# Substitutions in a minibinder against a DUF4373 domain-containing protein

Our target was a DUF4373 domain-containing protein from Bacillota.

Target sequence: MARPVKKGLDYFPLDVDFDTNEKTEAIMGEFGAKGTLIFVFLLAAIYRKGYYLEWNELAKNQLANRVQGATGELVQRVVDRLVVYGVFNKELFNSAEVLTSQRIQETYSDAVKRRKTQKPTLYWINVDINPHSTGVNDDINPQSKVKESKEKTFIHDDAPKLPADQEALLKRWQEVAAAYAQFISVSTSPKREELLHSYLEDFEPDVIVDALERSSQMHDPWKYFIGIMKKRDQANLNTIAKVKQSDEEYKRVKTGRPRKQSKGGGSYAGIEF

Starting minibinder, 78 residues: MSVEEIIRNIREFIEAVEEMLEELEGYLLGYPIRKILESIKREFREAKTEEEYRSVLRQIVYLALVAAEALEEAESQQ

Folding the sequences together gives this model.
């Protein structure tokens, strides 16, 4: 049962692919939110394929469908502007109708460096030295010698993206959502959402994640999960440390008591003096 | 961008996030995104200075990226 080789990424590192906030601001200023989202979904489409996207009528129409109210004309204007800005490699776009860039390919390489796959060659942008050069060629560094000047952008700076409490809440929900999808279901309901929200008010996410994981092999995982959380609520087990301590105390009591009905084989625990 | 352009972009990003939340119906991550959106909309109504509007814009752009990533994850799980 070998897994098929995956060309695309398992996740979409969209924040990493905004390589310059200046260009993103320019797209937002010219095309508004729709144009900015077109740019975001273009990057997602590239990484789903791997590191390049063939640009044709199908790709254009698929992008237009991802952003409500977008047209193929708007999508094309955004793509053309991104090529002019150098977000996508102009030579490959003009010669092969392909959307890619050195930044995109570097991000791809970093994301797949643990895979045992062949190094990409198709449309790969090679910045290595000229092989017919006979000397040490330090002149082959189109932009690497100059330390990049920092330019003010609303996306680039280190300012907090959300208020700290909301960013923390989002991270906690992302942990719970990942566990829920893995152990319970890929779909949810308003009642389940409200219940999980109420648990997140009182419990560390690790407590909730542990309960979801323990429920995964039950015939009704959600009902079992609710049962675990009710018991943890009643016992004030709102941190993972308390849960672990409770589990160890339960094990100690169980192994420290002689079993009246199962004394066929002798002592359970090695007793040390 | 002028303050007027910032305000227009905030409104457009809010609408875009609301549209993505419709597509996230039945996916767990839609819940926290909606809650954060409501907080951003409250800050938007209370904003008065250009700096406050720029803060709201930064927040809603980030939330739009989070929503877009959640949509891509939801699609890959099917």
């Amino acid at each position: 049962m070998a897994r098929p080789v995956k060309k695309g990424l398992d996740y979409f590192p969209l924040d990493v692919d905004f390589d310059t906030n200046e260009k993103t601001e320019a797209i937002m200023g010219e095309f508004g939110a729709k144009g900015t989202l077109i740019f975001v979904f273009l990057l997602a489409a590239i990484y789903r394929k791997g590191y390049y996207l063939e640009w044709n009528e199908l790709a254009k129409n698929q992008l237009a469908n991802r952003v409500q109210g977008a047209t193929g004309e708007l999508v094309q204007r955004v793509v053309d502007r991104l090529v002019v800005y150098g977000v996508f490699n102009k030579e490959l776009f003009n010669s092969a109708e392909v959307l890619t860039s050195q930044r995109i390919q570097e991000t791809y390489s970093d994301a797949v460096k643990r895979r045992k796959t062949q190094k990409p060659t198709l449309y790969w942008i090679n910045v290595d030295i000229n092989p017919h050069s006979t000397g040490v060629n330090d002149d082959i560094n189109p932009q690497s010698k100059v330390k990049e000047s920092k330019e003010k952008t609303f996306i680039h700076d280190d300012a907090p993206k959300l208020p700290a409490d909301q960013e923390a809440l989002l991270k906690r929900w992302q942990e719970v959502a990942a566990a829920y999808a893995q152990f319970i279901s890929v779909s949810t309901s308003p009642k389940r959402e409200e219940l999980l929200h109420s648990y997140l008010e009182d419990f560390e996410p690790d407590v909730i994640v542990d309960a979801l994981e323990r429920s995964s092999q039950m015939h009704d995982p959600w009902k079992y999960f609710i049962g675990i959380m009710k018991k943890r609520d009643q016992a004030n087990l709102n941190t993972i440390a308390k849960v672990k301590q409770s589990d160890e105390e339960y094990k100690r009591v169980k192994t420290g008591r002689p079993r009246k009905q199962s004394k066929g084989g002798g002592s359970y625990a090695g007793i040390e003096f | 961008m002028s303050v007027e352009e910032i305000i227009r972009n905030i409104r457009e990003f809010i609408e875009a996030v609301e549209e993505m939340l419709e597509e996230l119906e039945g996916y767990l991550l839609g819940y926290p995104i909606r809650k954060i959106l409501e907080s951003i909309k409250r800050e938007f109504r209370e904003a008065k200075t250009e700096e406050e509007y720029r803060s709201v814009l930064r927040q809603i752009v980030y939330l739009a990226l989070v929503a877009a990533e959640a949509l891509e994850e939801a699609e890959s799980q099917q």

All structures and binding outcomes here were computed, not measured.

## Trial 1: N9F

Honestly, the N9F mutant looked like a wash in the predictions. In the binder's first helix, N9 rested against target M28. Phenylalanine kept that contact and also reached target G32 and A33. Elsewhere, binder E73 gained a salt bridge to target K6 and binder Q77 met target V186, while binder R58 left target A159. The added contacts brought no clear advantage, so the starting design remained the parent sequence.

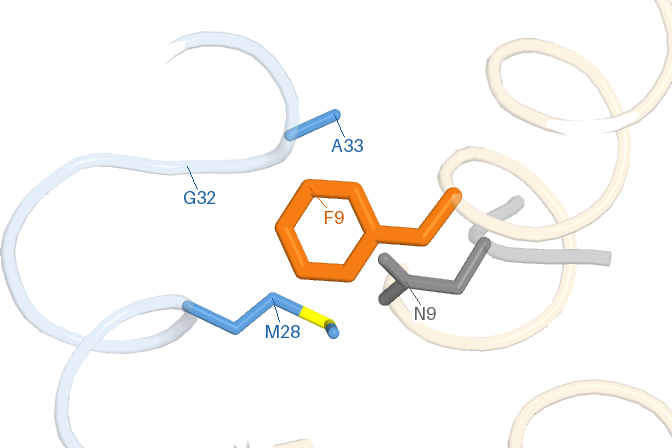
N9F beside target M28, G32 and A33, with the old side chain in gray, the new one in orange and target residues in blue. Throughout, dashed lines are the polar contacts of just the one model drawn; the discussion ignores those that don't recur across predictions.

## Trial 2: Y31L

Relative to the parent sequence, Y31L was predicted to be neutral for binding. The tyrosine, in the binder's second helix, lay against target W173, E193 and H197. Leucine held on to only W173, while binder E69 picked up target L14. Perhaps covering the tryptophan was the useful part of the job, and a smaller hydrophobic side chain could manage that. Y31 stayed.

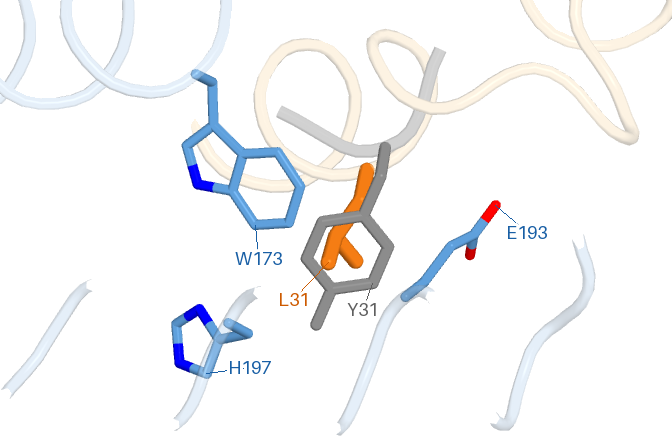
Y31L with target W173, E193 and H197.

## Trial 3: V66A

With V66A applied to the binder, predicted binding stayed flat. This third-helix valine touched target L170, and so did the smaller alanine, which may be why the trimming was tolerated. Binder Y31 gained packing and a hydrogen bond with target E194, and the backbone of binder L28 bonded to target W173. Meanwhile, binder L29 and R58 lost touch with target Q174 and A159, respectively. The substitution was not kept.

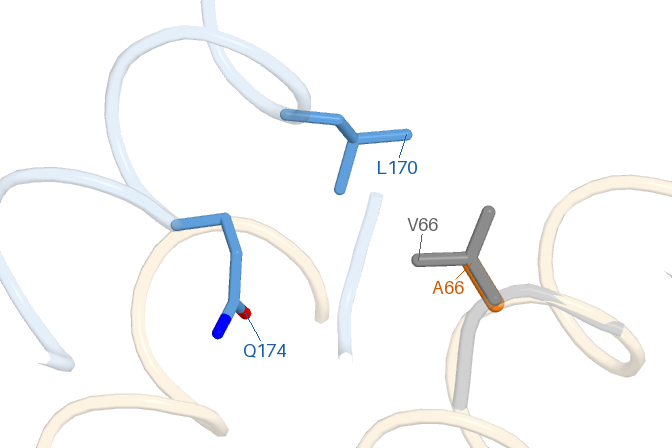
V66A near target L170 and Q174.

## Trial 4: Q59F

Modelling Q59F suggested essentially unchanged binding. From the third helix, the glutamine leaned on L162 and P163 in a target loop. Phenylalanine added target K161, and binder Q77 met target V186. An aromatic ring is a reasonable partner for leucine and proline, but apparently glutamine already covered them adequately. The parent sequence stood.

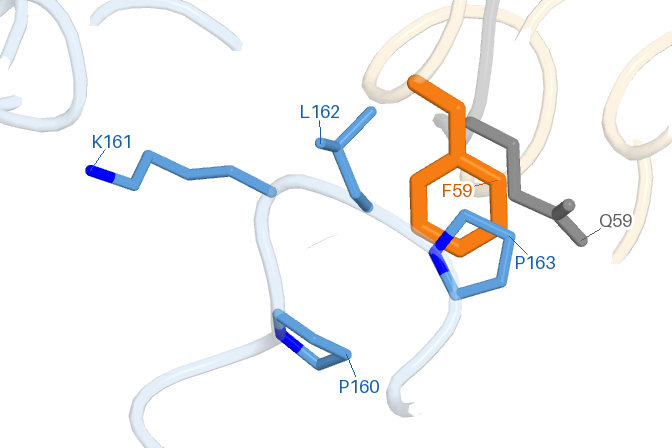
Q59F alongside target P160, K161, L162 and P163.

## Trial 5: G26T

The prediction for G26T, in short, was a neutral change. This glycine sat in the loop before the binder's second helix, joined to target T188 by a hydrogen bond between the two backbones. Threonine made the same bond and nothing more. Such a bond uses no side-chain atoms, which probably explains why either residue served. Glycine was retained.

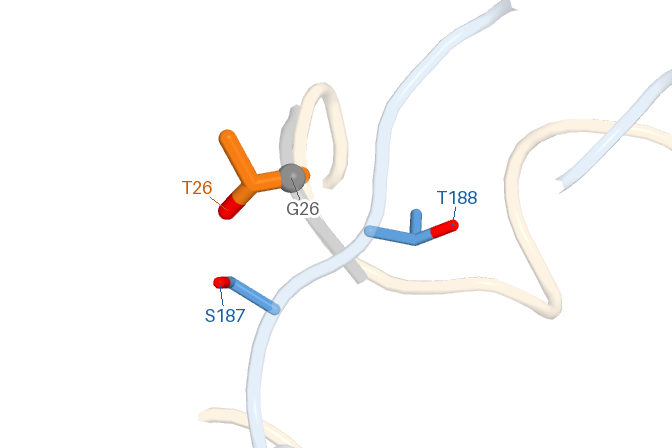
G26T next to target S187 and T188.

## Trial 6: E72Q

With E72Q swapped in, the binder was predicted to bind much like the parent sequence. That may surprise you, because this third-helix glutamate formed salt bridges with target R48 and R66 and nestled against target F12 and A44. Uncharged glutamine only touched R48, and binder E19 and R58 also parted from target Q68 and A159, respectively.

So why was there no clear cost? One possibility is that binder E75, which still paired with both arginines, supplied enough negative charge. E72 stayed in place.

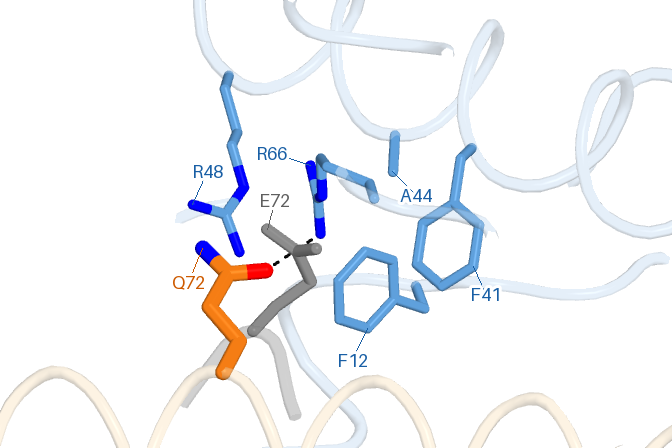
E72Q among target F12, F41, A44, R48 and R66.

## Trial 7: L65K

Frankly, the L65K mutant looked about even on predicted binding. The leucine, in the third helix, faced hydrophobic target residues F18 and V40. Lysine kept V40 and traded F18 for target L14. Binder A16 and E72 gained packing against target L37 and R48, respectively, while binder E19 lost target Q68. Burying a charge is usually costly, but lysine's long hydrocarbon stem may have stood in for leucine with its tip left exposed. It was not carried forward.

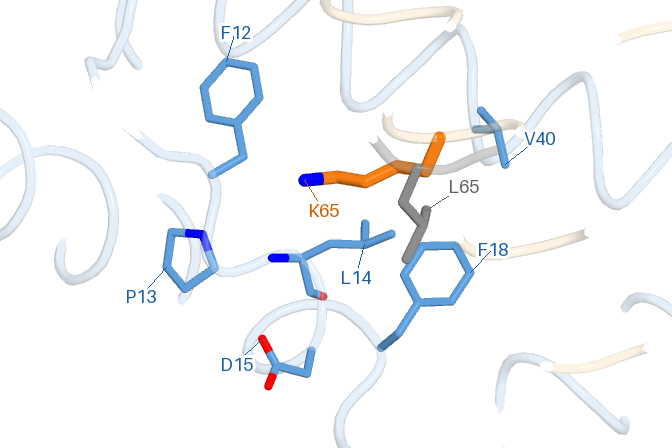
L65K with target F12, P13, L14, D15, F18 and V40.

## Trial 8: R58G

By the calculations, R58G was likely neutral for binding relative to the parent sequence. The third-helix arginine touched target A159, whereas glycine had no consistent partner. We had already seen this contact vanish in other neutral trials, so it probably contributed little. Even glycine's tendency to loosen helices carried no evident penalty. The parent sequence was unchanged.

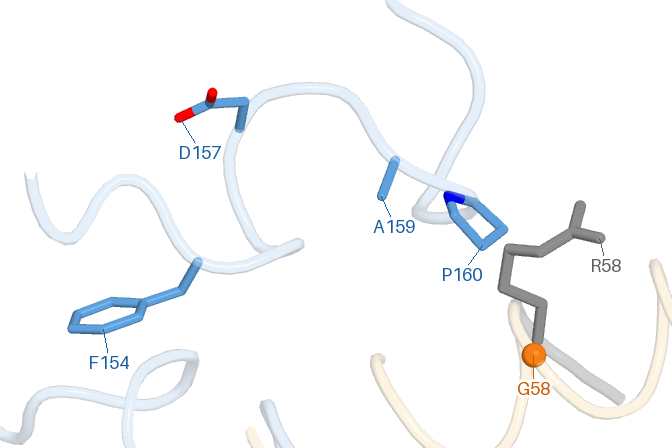
R58G near target F154, D157, A159 and P160.

## Trial 9: P32I

When P32I was applied, predicted binding went up. Proline, in the binder's second helix, reached only target W173. Isoleucine reached target L169 and L170 as well, spanning a hydrophobic face of that target helix. The backbone of binder L28 also gained a hydrogen bond to target W173, while binder R58 let go of target A159.

The branched side chain plausibly fitted this surface better. Removing proline, which lacks the amide hydrogen used in helical hydrogen bonding, may also have steadied the helix, and this trial could not separate the two effects. The P32I design became the parent sequence.

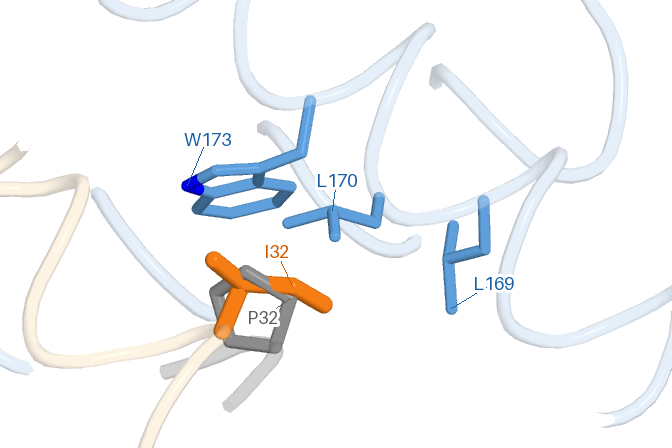
P32I facing target L169, L170 and W173.

## Trial 10: Y31F

Evaluating Y31F on the new parent sequence suggested no real change in predicted binding. Here the tyrosine lay against target W173, E193 and H197 and also hydrogen-bonded to H197. Phenylalanine, lacking the hydroxyl, preserved the packing and lost the bond. That bond therefore seemed dispensable, perhaps because water could satisfy the histidine equally well. Tyrosine was kept.

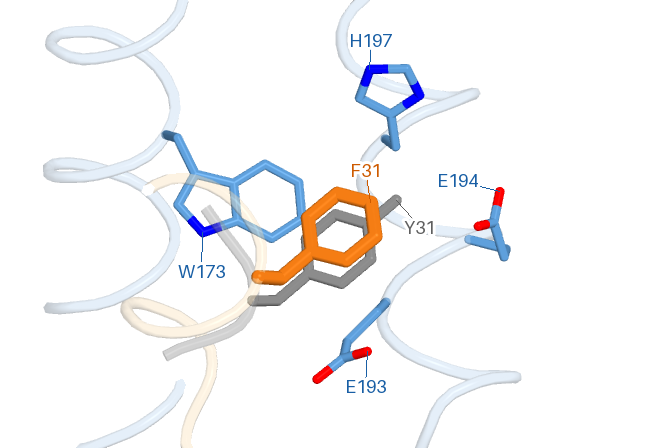
Y31F beside target W173, E193, E194 and H197.

## Trial 11: Y31V

The computed verdict on Y31V was a neutral change. Valine still touched target W173 and E193, but gave up both the packing and the hydrogen bond with target H197. The backbone bond from binder L28 to target W173 disappeared too. Notice that leucine, phenylalanine and valine all preserved contact with W173, consistent with a position that needed some nonpolar surface but no particular shape. Again, Y31 stayed.

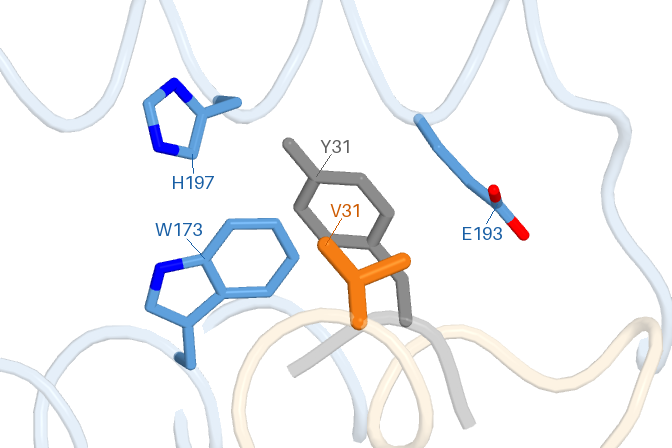
Y31V with target W173, E193 and H197.

## Trial 12: L28P

With L28P swapped in, the design ended up a weaker binder in the predictions. At the start of the second helix, the leucine was tucked among target W173, A177, Y180, T188, E193 and L196. Proline kept the backbone hydrogen bond to W173, but its packing shrank to T188 alone.

The changes spread further. Binder L29 lost target A177, and hydrogen bonds vanished between binder N9 and the backbone of target A33, and between binder S39 and target Q166, although binder Y31 gained contact with target E194. Most likely, proline's compact ring could not fill this largely hydrophobic pocket. The parent sequence kept L28.

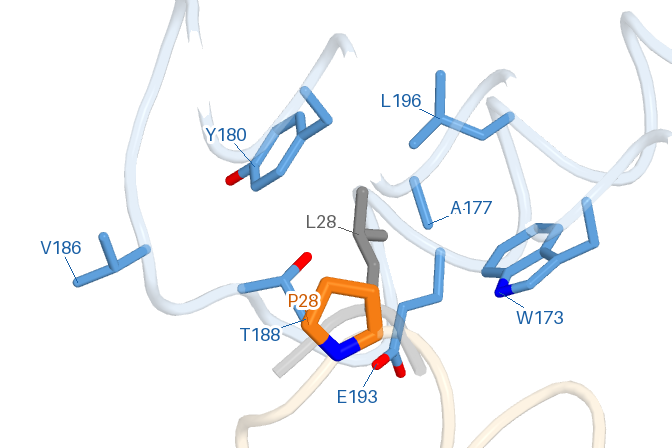
L28P among target W173, A177, Y180, V186, T188, E193 and L196.

## Trial 13: L65W

To be honest, the L65W mutant looked like a draw for predicted binding. In this parent sequence, the leucine touched target L14 and V40, and tryptophan extended that to target F12. With leucine, lysine and tryptophan all tolerated, the site seemed accommodating, with little reward for extra bulk. The substitution was set aside.

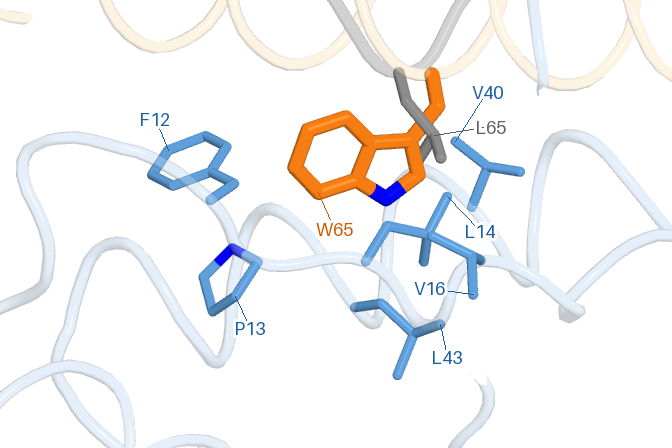
L65W with target F12, P13, L14, V16, V40 and L43.

## Trial 14: L29M

Relative to the parent sequence, L29M was predicted to be beneficial for binding. Early in the second helix, leucine and methionine both lay against target Q174 and A177, and the only new contact was between binder K35 and target H197. Flexible, unbranched methionine may have settled more comfortably against the target helix, but the contacts did not clearly explain the gain. L29M was carried forward.

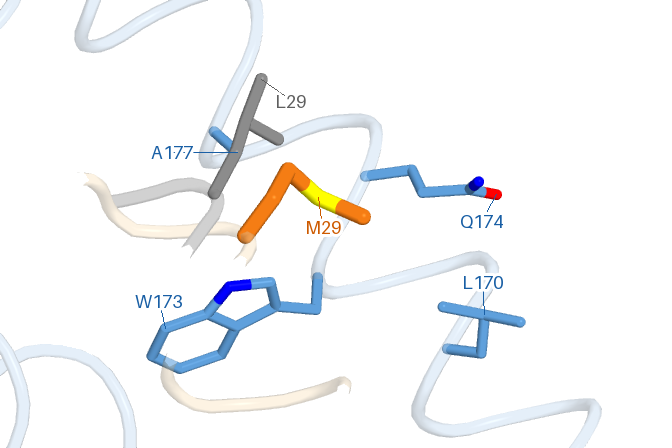
L29M beside target L170, W173, Q174 and A177.

## The resulting design

The best design overall carried P32I and L29M. It ranked far above the starting design in predicted binding, and its interface was modelled with confidence.

Final sequence: MSVEEIIRNIREFIEAVEEMLEELEGYLMGYIIRKILESIKREFREAKTEEEYRSVLRQIVYLALVAAEALEEAESQQ

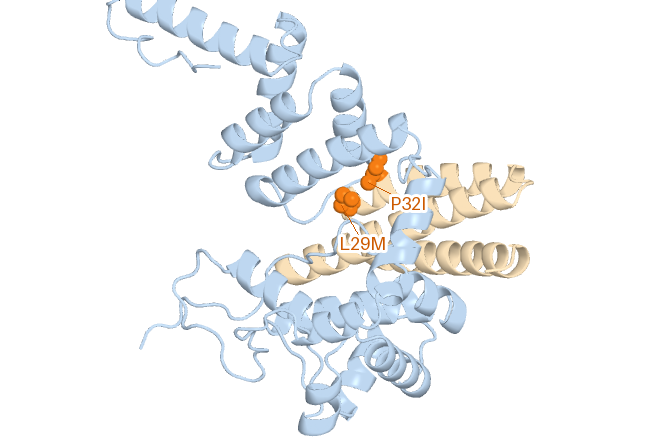
The whole final complex, with the target in pale blue, the binder in pale orange and the side chains from P32I and L29M as orange spheres.

## What this target wants from a binder

So what should you take away? The predictions favored hydrophobic side chains on the binder's second helix, fitted around target W173: leucine at 28 to fill the pocket, methionine at 29 against target Q174 and A177, and isoleucine at 32 to reach target L169 and L170. Binder position 31 accepted aromatic and aliphatic residues alike.

The modelled interface also placed binder F13 against target M28, A33 and T36, and binder I36 and Y62 against target L162 and L170, though no trial tested those positions. Binder E72 and E75 paired with target R48 and R66, but the charge at 72 could be removed on its own without clear cost.

What the predictions disfavored was proline at binder position 28 or 32. Larger aromatic residues at 9, 59 or 65 added contacts without a clear benefit, so where a side chain fitted seemed to matter more than how much of the target it touched.